Interviewer: The target is the glutaredoxin-like domain from Aliicoccus persicus: MKLNFYTRNNCMNCDDGEIQLALALEDYPDVIVEKIDIDTSDALLQKYMLEVPVVEHRGKVIQYGQIDFVTILEYVEKNI

The starting antibody Fv, with heavy (HC) and light (LC) chains each numbered sequentially, is: VH: EVKLVESEGGLVQPGSSMKFSCTASGFTFDLKRMAWVRQVPGKGLEWVANILNDLEVADYLDSLKSRFIISRDNAKNILYLQMSSLKSEDTATYYCARYKRPRGLDYWGQGTTLTVSS VL: DIVMTQSQKFMSTSVGDRVSVTCKASQNAHRFVAWYQQKPGQSPKALIYSISKRVSGVPDRFTGSGSGTDFTLTINNVQSEDLAYFCQQFFELKSTFGGGTKLEIK

Folding the sequences together gives this model.
């Protein structure tokens, strides 16, 4: 399983979301997280600037803005 | 067999620094959250700090955050607690403990005693 | 931060009795609630996790229950040892213990 984590620097919710994602995946070391800085692409900025942080699996947004580890954990438990 | 062994305790003066280590064996250390918990003689348990299997993700009891640093060496299977600006109220037995979600702290060391006294 | 409160520090009881040790959380901790037993001079030992599940090897005379923010460890057939019991929440990375409840056997 691979999750995309769209983020940016100087973003408190993004920093909090990264911690929440780490809590959710603590027992799932085989789940790969691709951390994607939206500031590297104008297309990503246009798409995600108002929504970061975004956790996505295979094109589907699981959660955005405020990430809570329970939501992510339940998704991983159901879909792994 | 899961085994957690804390380094030797000691008697120190107020304002001193001290570092405890905890050597882990019998499990995959780098996959487990680790904790320090302390107990003042005759009192209850107090959580000091947790550190995830990721080296950079840790948290602390708020009153200790400015003076205590938890860290880990996953290559050596060692958990650390660096304590600075020690006060008499830091006198306690310090336990190294392994975290296993959802079970909480499933294995505990024997504890090591810190005494902070003039 | 989630505060865990054990309102009774000491409880008098007798061998064979049924005792309920209570713990209140200041906020919802979900399933991330555990109970520990400590004998004098020893490290704590895990008893109950996920509110009501016994750790392997723990006798069925120990039962955990609770809903919302109120949690109970029930001890049937109290033994003759002088023991302390602690609740813990570990919902996120921060954790807290209740203050502990010590059984005094008479």
């Amino acid at each position: 399983m691979k999750l995309n984590f769209y983020t940016r620097n100087n973003c408190m919710n993004c920093d909090d979301g990264e911690i929440q994602l780490a809590l959710a995946l603590e027992d799932y070391p085989d789940v790969i997280v691709e951390k994607i800085d939206i500031d590297t692409s104008d297309a990503l900025l246009q798409k995600y600037m108002l929504e970061v942080p975004v956790v996505e699996h295979r094109g589907k947004v699981i959660q955005y803005g405020q990430i809570d580890f329970v939501t992510i954990l339940e998704y991983v438990e159901k879909n792994i | 067999e899961v085994k957690l062994v804390e380094s030797e305790g000691g008697l120190v003066q107020p304002g001193s620094s001290m570092k405890f280590s905890c050597t882990a064996s019998g499990f995959t250390f780098d996959l487990k959250r680790m904790a320090w918990v302390r107990q003042v003689p005759g009192k209850g348990l107090e959580w000091v700090a947790n550190i995830l299997n990721d080296l950079e993700v840790a948290d602390y009891l708020d009153s200790l955050k400015s003076r205590f640093i938890i860290s880990r060496d996953n290559a050596k299977n060692i958990l650390y607690l660096q304590m600075s600006s020690l006060k008499s109220e830091d006198t306690a037995t310090y336990y190294c403990a392994r975290y296993k979600r959802p079970r909480g702290l499933d294995y505990w060391g024997q504890g090591t005693t810190l005494t902070v006294s003039s | 931060d989630i505060v865990m409160t054990q309102s009774q520090k000491f409880m008098s009881t007798s061998v064979g009795d049924r005792v309920s040790v209570t713990c209140k959380a200041s906020q919802n901790a979900h399933r991330f609630v555990a109970w520990y037993q400590q004998k004098p001079g020893q490290s704590p030992k895990a008893l109950i996790y996920s509110i009501s599940k016994r750790v392997s090897g723990v006798p069925d005379r120990f039962t955990g229950s609770g809903s919302g923010t109120d949690f109970t460890l029930t001890i049937n057939n109290v033994q003759s040892e002088d023991l302390a019991y602690f609740c813990q929440q570990f919902f996120e990375l921060k954790s807290t213990f209740g203050g502990g409840t010590k059984l005094e056997i008479k």

Designer: All structures and binding effects here are computed, not observed.

Interviewer: Does LC F91W/E92T undermine what the starting design does well?

Designer: Yes, predicted binding weakens. In CDR-L3, Phe91 rests against target Phe69 and Val70, while Glu92 hydrogen-bonds to target Gln20 and touches Leu23 and Phe69. The mutant has no reliable pose, so crowding by tryptophan or threonine's shorter reach are only guesses.

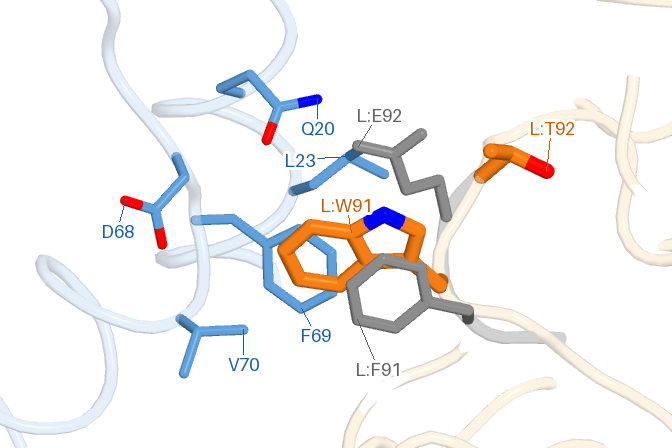
LC F91W/E92T near target Gln20, Leu23, Phe69 and Val70, with old side chains gray, new ones orange and target residues blue. Throughout, dashed lines are the polar contacts of just the one model drawn; some don't hold up in repeat predictions, and the text doesn't count them.

Interviewer: Which binds more strongly, HC R33I/Y99F or the baseline?

Designer: The baseline, by prediction. Arg33 in CDR-H1 forms a salt bridge with target Glu26, which Tyr99 in CDR-H3 only grazes. Isoleucine cannot supply that charge pairing, a plausible cost, though the mutant's placement is uncertain.

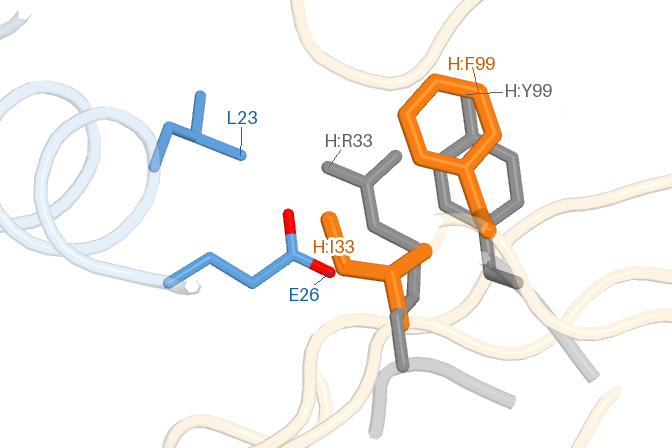
HC R33I/Y99F near target Leu23 and Glu26.

Interviewer: Does LC E92R/L93H shift binding either way?

Designer: Downward, in the model. Arginine reverses the charge of Gln20's partner on the binder, and histidine adds polarity where Leu93 brushes target Leu23. Without a trustworthy pose, neither can be singled out.

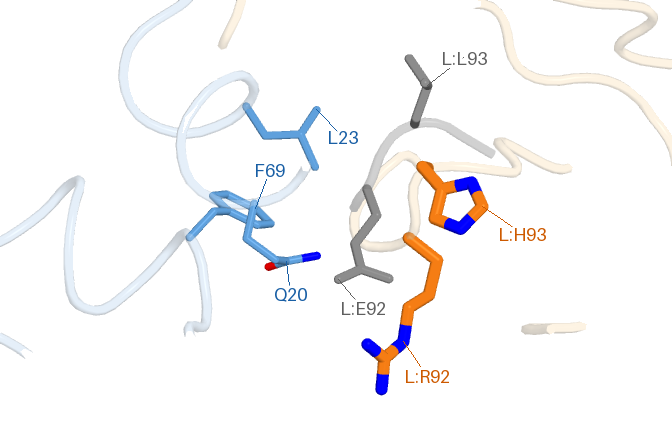
LC E92R/L93H overlaid on the baseline pose, near target Gln20, Leu23 and Phe69.

Interviewer: Is binding impaired by HC R33K/L52I?

Designer: Yes, it is predicted to be badly impaired. Lysine keeps the charge facing target Glu26, and isoleucine keeps a hydrophobic group where CDR-H2's Leu52 meets target Ala22 and Leu23. Yet no dependable pose emerges, suggesting that reach or shape matters at one or both sites.

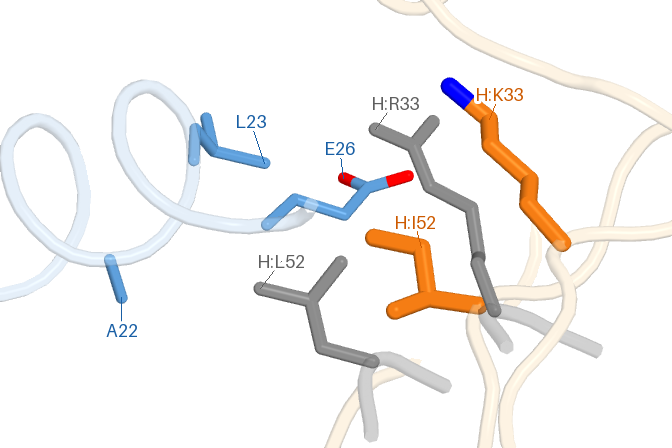
HC R33K/L52I near target Ala22, Leu23 and Glu26.

Interviewer: Which direction does binding move with HC K32R/P102K?

Designer: Upward, by prediction, making this the baseline. Pro102 in CDR-H3 has no lasting contact, whereas Lys102 forms a salt bridge with target Glu26 and hydrogen bonds involving Leu23 and Asp27. HC Val57 also meets target Ile19. A positive charge plausibly suits this acidic loop. Position 32 has no consistent contact before or after, but the swaps aren't tested separately.

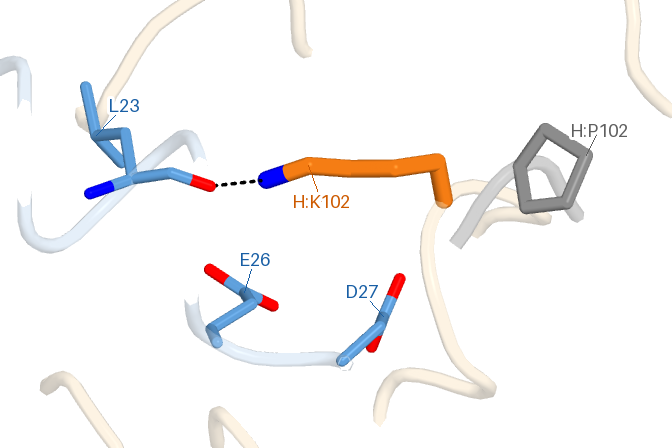
HC P102K near target Leu23, Glu26 and Asp27.

Interviewer: With HC L52R/K102R, would binding suffer?

Designer: Yes, the predicted loss is large. Leu52 now only skims target Ala22, Leu23 and Glu26, while Lys102 engages the acidic loop. Arginine puts charge beside a partly nonpolar patch at one site and a broader tip at the other. Either might fit poorly; the pose is unresolved.

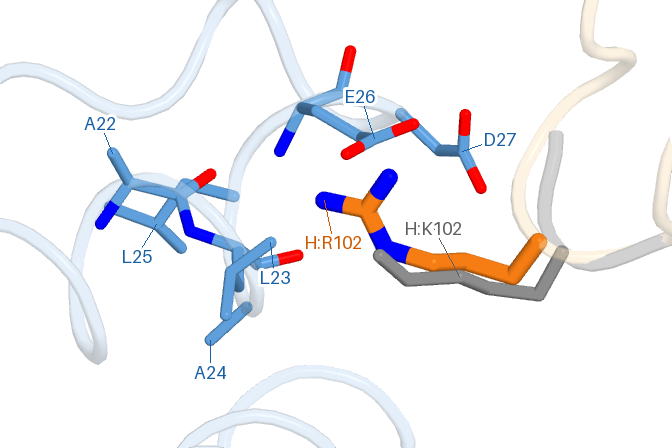
HC K102R overlaid on the baseline pose, near target Ala22 through Asp27.

Interviewer: Does LC E92D undercut the baseline?

Designer: Yes, computed binding falls. Glu92 reaches target Gln20 and Phe69, but aspartate, one carbon shorter, holds neither. It may leave a charge at the interface without a partner. A new salt bridge from HC Arg32 to target Asp27 doesn't compensate.

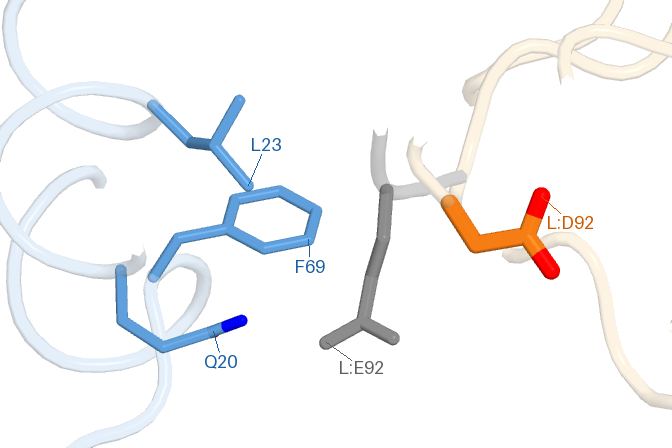
LC E92D near target Gln20, Leu23 and Phe69.

Interviewer: How does LC F32P rank against the baseline?

Designer: The baseline is predicted to bind more strongly. Phe32 in CDR-L1 lies against target Phe69. Proline removes that aromatic pairing and constrains the backbone, and either could explain why the mutant finds no clear pose.

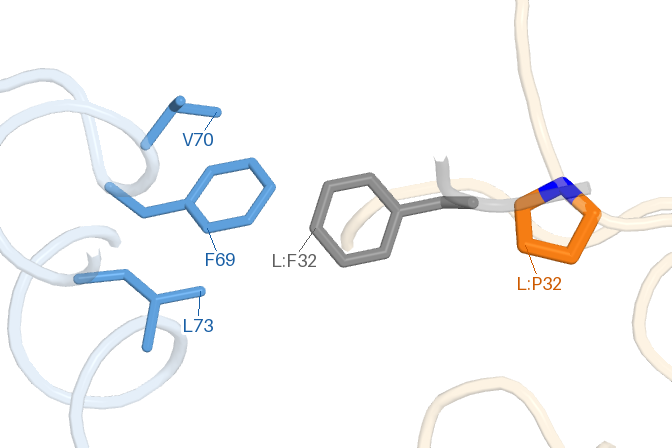
LC F32P near target Phe69, Val70 and Leu73.

Interviewer: What change, if any, comes with HC Y99F alone?

Designer: Predicted binding improves greatly, and this becomes the baseline. Tyr99 has no stable contact, but Phe99 settles against target Glu26. HC Arg32 gains a hydrogen bond to Glu26's backbone and a salt bridge with Asp27, while HC Val57 leaves target Ile19. Dropping the hydroxyl may let the ring sit closer. This also casts suspicion on R33I in the earlier pairing, although the background differs.

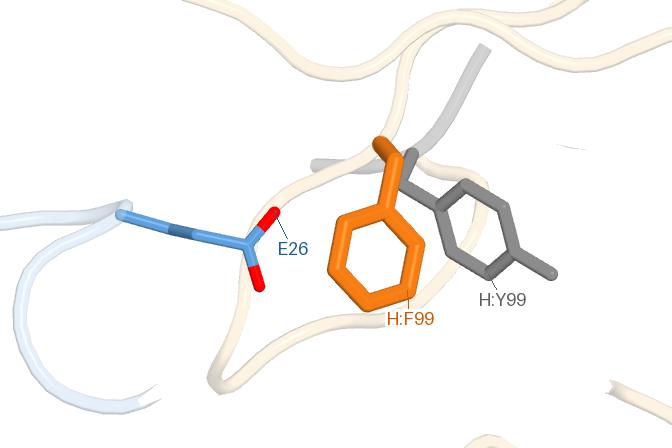
HC Y99F near target Glu26.

Interviewer: Is binding impaired by HC F99L with LC F32Y/E92Y?

Designer: Yes, severely, according to the prediction. Leucine removes the ring against target Glu26. Tyr32 adds a hydroxyl where Phe32 meets target Phe69 and Leu73, and Tyr92 puts a bulky ring in place of the glutamate bonded to target Gln20. With no credible pose, the cause stays open.

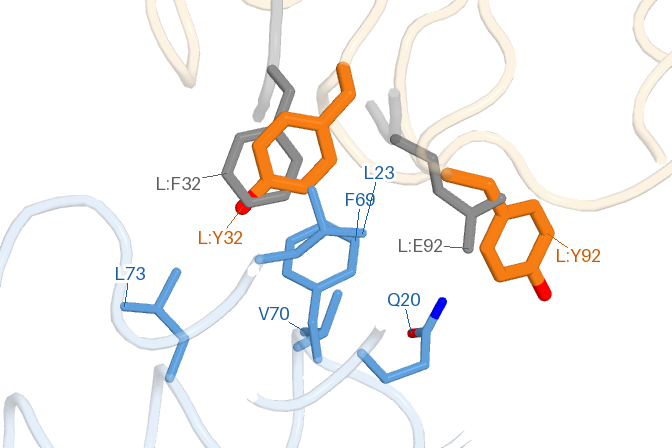
LC F32Y/E92Y near target Gln20, Leu23, Phe69, Val70 and Leu73.

Interviewer: Which way does binding go with HC L31D/R103K?

Designer: It stays about flat in the model, so the baseline stands. Asp31 touches target Pro29 as leucine does, and position 103 makes no regular contact either way. HC Lys102, which in this baseline reaches target Glu77, loses that salt bridge without evident cost.

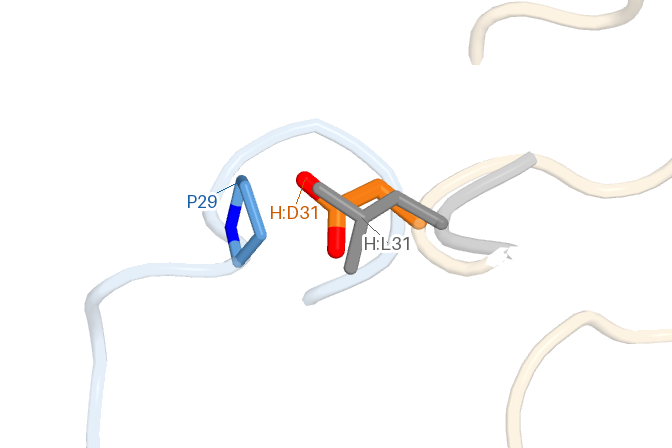
HC L31D near target Pro29.

Interviewer: Would binding suffer with HC L31R/F99W/R101K?

Designer: Yes, it is expected to suffer greatly. Arg31 hardly reaches target Pro29, and Trp99 loses the contact with Glu26. In CDR-H3, Lys101 still touches target Asp27 but lacks arginine's backbone hydrogen bond there and its contact with Phe69. HC Arg32 also releases the acidic loop. Despite new packing elsewhere, the swaps together appear to loosen that grip.

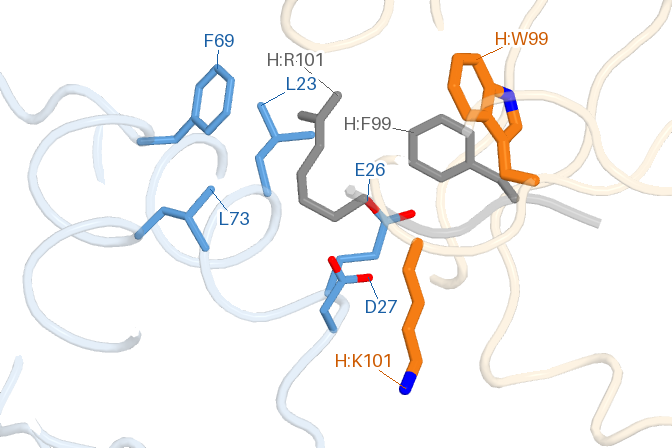
HC F99W/R101K near target Leu23, Glu26, Asp27, Phe69 and Leu73.

Interviewer: Does HC L52Q/K102E undermine the baseline?

Designer: Yes, predicted binding drops sharply. Gln52 loses leucine's light contacts. Glu102 keeps the hydrogen bonds to target Asp27 and Tyr28, but puts a negative charge beside Glu77, lysine's salt-bridge partner. HC Phe99 also slips off target Glu26. Repulsion is a likely contributor, though Gln52 may share the blame.

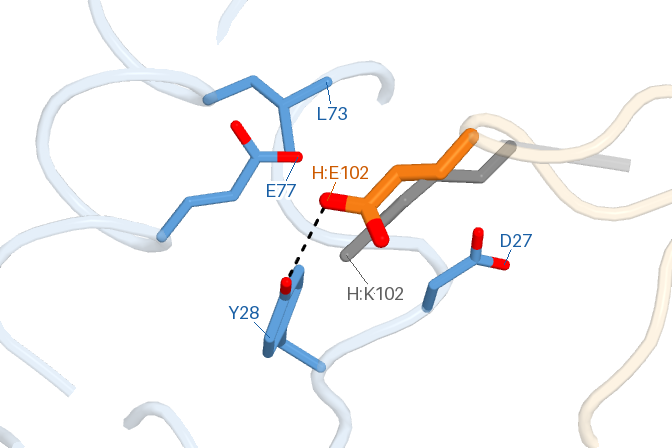
HC K102E near target Asp27, Tyr28, Leu73 and Glu77.

Interviewer: Which is stronger, the baseline or HC L31E/D54Y with LC E92G?

Designer: The mutant appears stronger in the prediction and becomes the baseline. Glu31 keeps the contact with target Pro29. In CDR-H2, Asp54 has no firm contact, whereas Tyr54 hydrogen-bonds to target Glu18 and lies against it and Ala22. Gly92 gives up the bond to target Gln20, so that bond is dispensable here, while HC Leu52 and LC Leu93 close onto target Leu23. Tyrosine is an attractive explanation, but no swap is isolated.

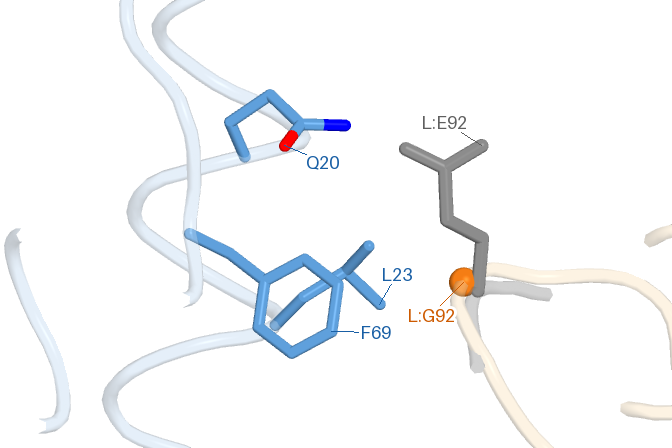
LC E92G near target Gln20, Leu23 and Phe69.

Interviewer: Does LC H30G move binding up or down?

Designer: Neither, by prediction, and the baseline stays. His30 in CDR-L1 only grazes target Val70, so it probably contributes little. Glycine loses that touch, and LC Leu93 loses its packing against target Leu23, with no apparent penalty.

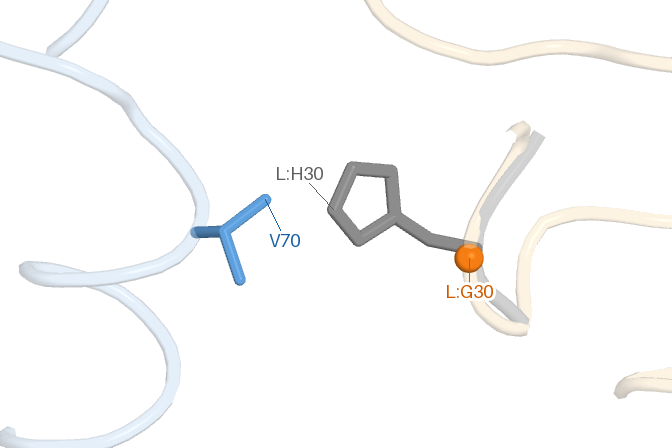
LC H30G near target Val70.

Interviewer: Is binding impaired by HC E56G with LC A29V?

Designer: No, predicted binding is preserved, and the baseline is unchanged. Neither position, in CDR-H2 and CDR-L1 respectively, holds the target before or after, which probably explains the tolerance. HC Lys102 adds packing against target Tyr28 without clear benefit.

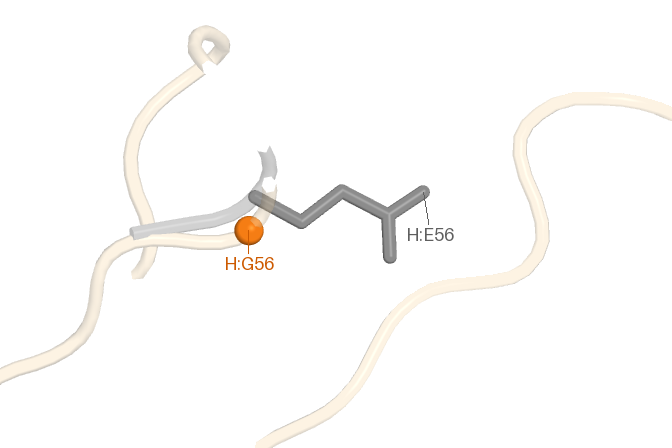
HC E56G, with no target residue close enough to draw.

Interviewer: Which design is best overall?

Designer: The one carrying HC L31E/K32R/D54Y/Y99F/P102K and LC E92G. It has a confidently modelled interface and is predicted to bind far better than the start: VH: EVKLVESEGGLVQPGSSMKFSCTASGFTFDERRMAWVRQVPGKGLEWVANILNYLEVADYLDSLKSRFIISRDNAKNILYLQMSSLKSEDTATYYCARFKRKRGLDYWGQGTTLTVSS VL: DIVMTQSQKFMSTSVGDRVSVTCKASQNAHRFVAWYQQKPGQSPKALIYSISKRVSGVPDRFTGSGSGTDFTLTINNVQSEDLAYFCQQFFGLKSTFGGGTKLEIK

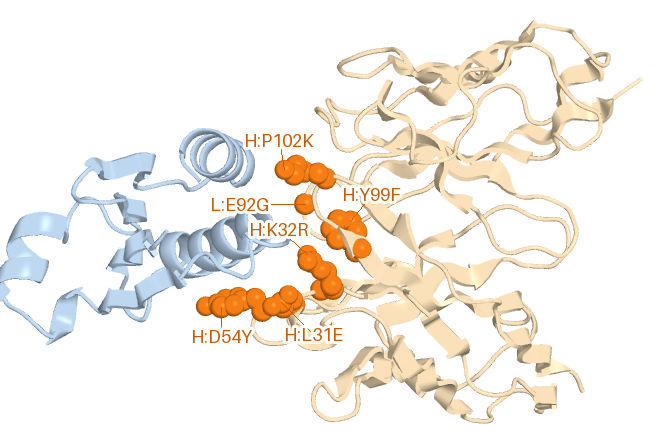
The final complex, with the target pale blue, the binder pale orange and changed side chains as orange spheres.

Interviewer: What does this target want from a binder?

Designer: The predictions favor positive side chains around its acidic residues: HC Arg32, Arg33 and Arg101 at target Glu26 and Asp27, and HC Lys102 and LC Arg31 toward Glu77. Phenylalanine at HC 99, against target Glu26, is the best-supported single gain.

Along the helices, they favor hydrophobic and aromatic contacts: LC Phe32 and Phe91 over the target's Phe69, Val70 and Leu73 patch, HC Leu52 and LC Leu93 at target Leu23, and HC Tyr54 by target Glu18 and Ala22. HC 31 tolerates acidic side chains, and LC 92 can be glycine in the final combination.

They disfavor proline at LC 32 and aspartate at LC 92. More tentatively, since those swaps come in groups, they argue against negative charge at HC 102, leucine or tryptophan at HC 99, and replacing HC Arg33, Leu52 or Arg101, even with similar residues.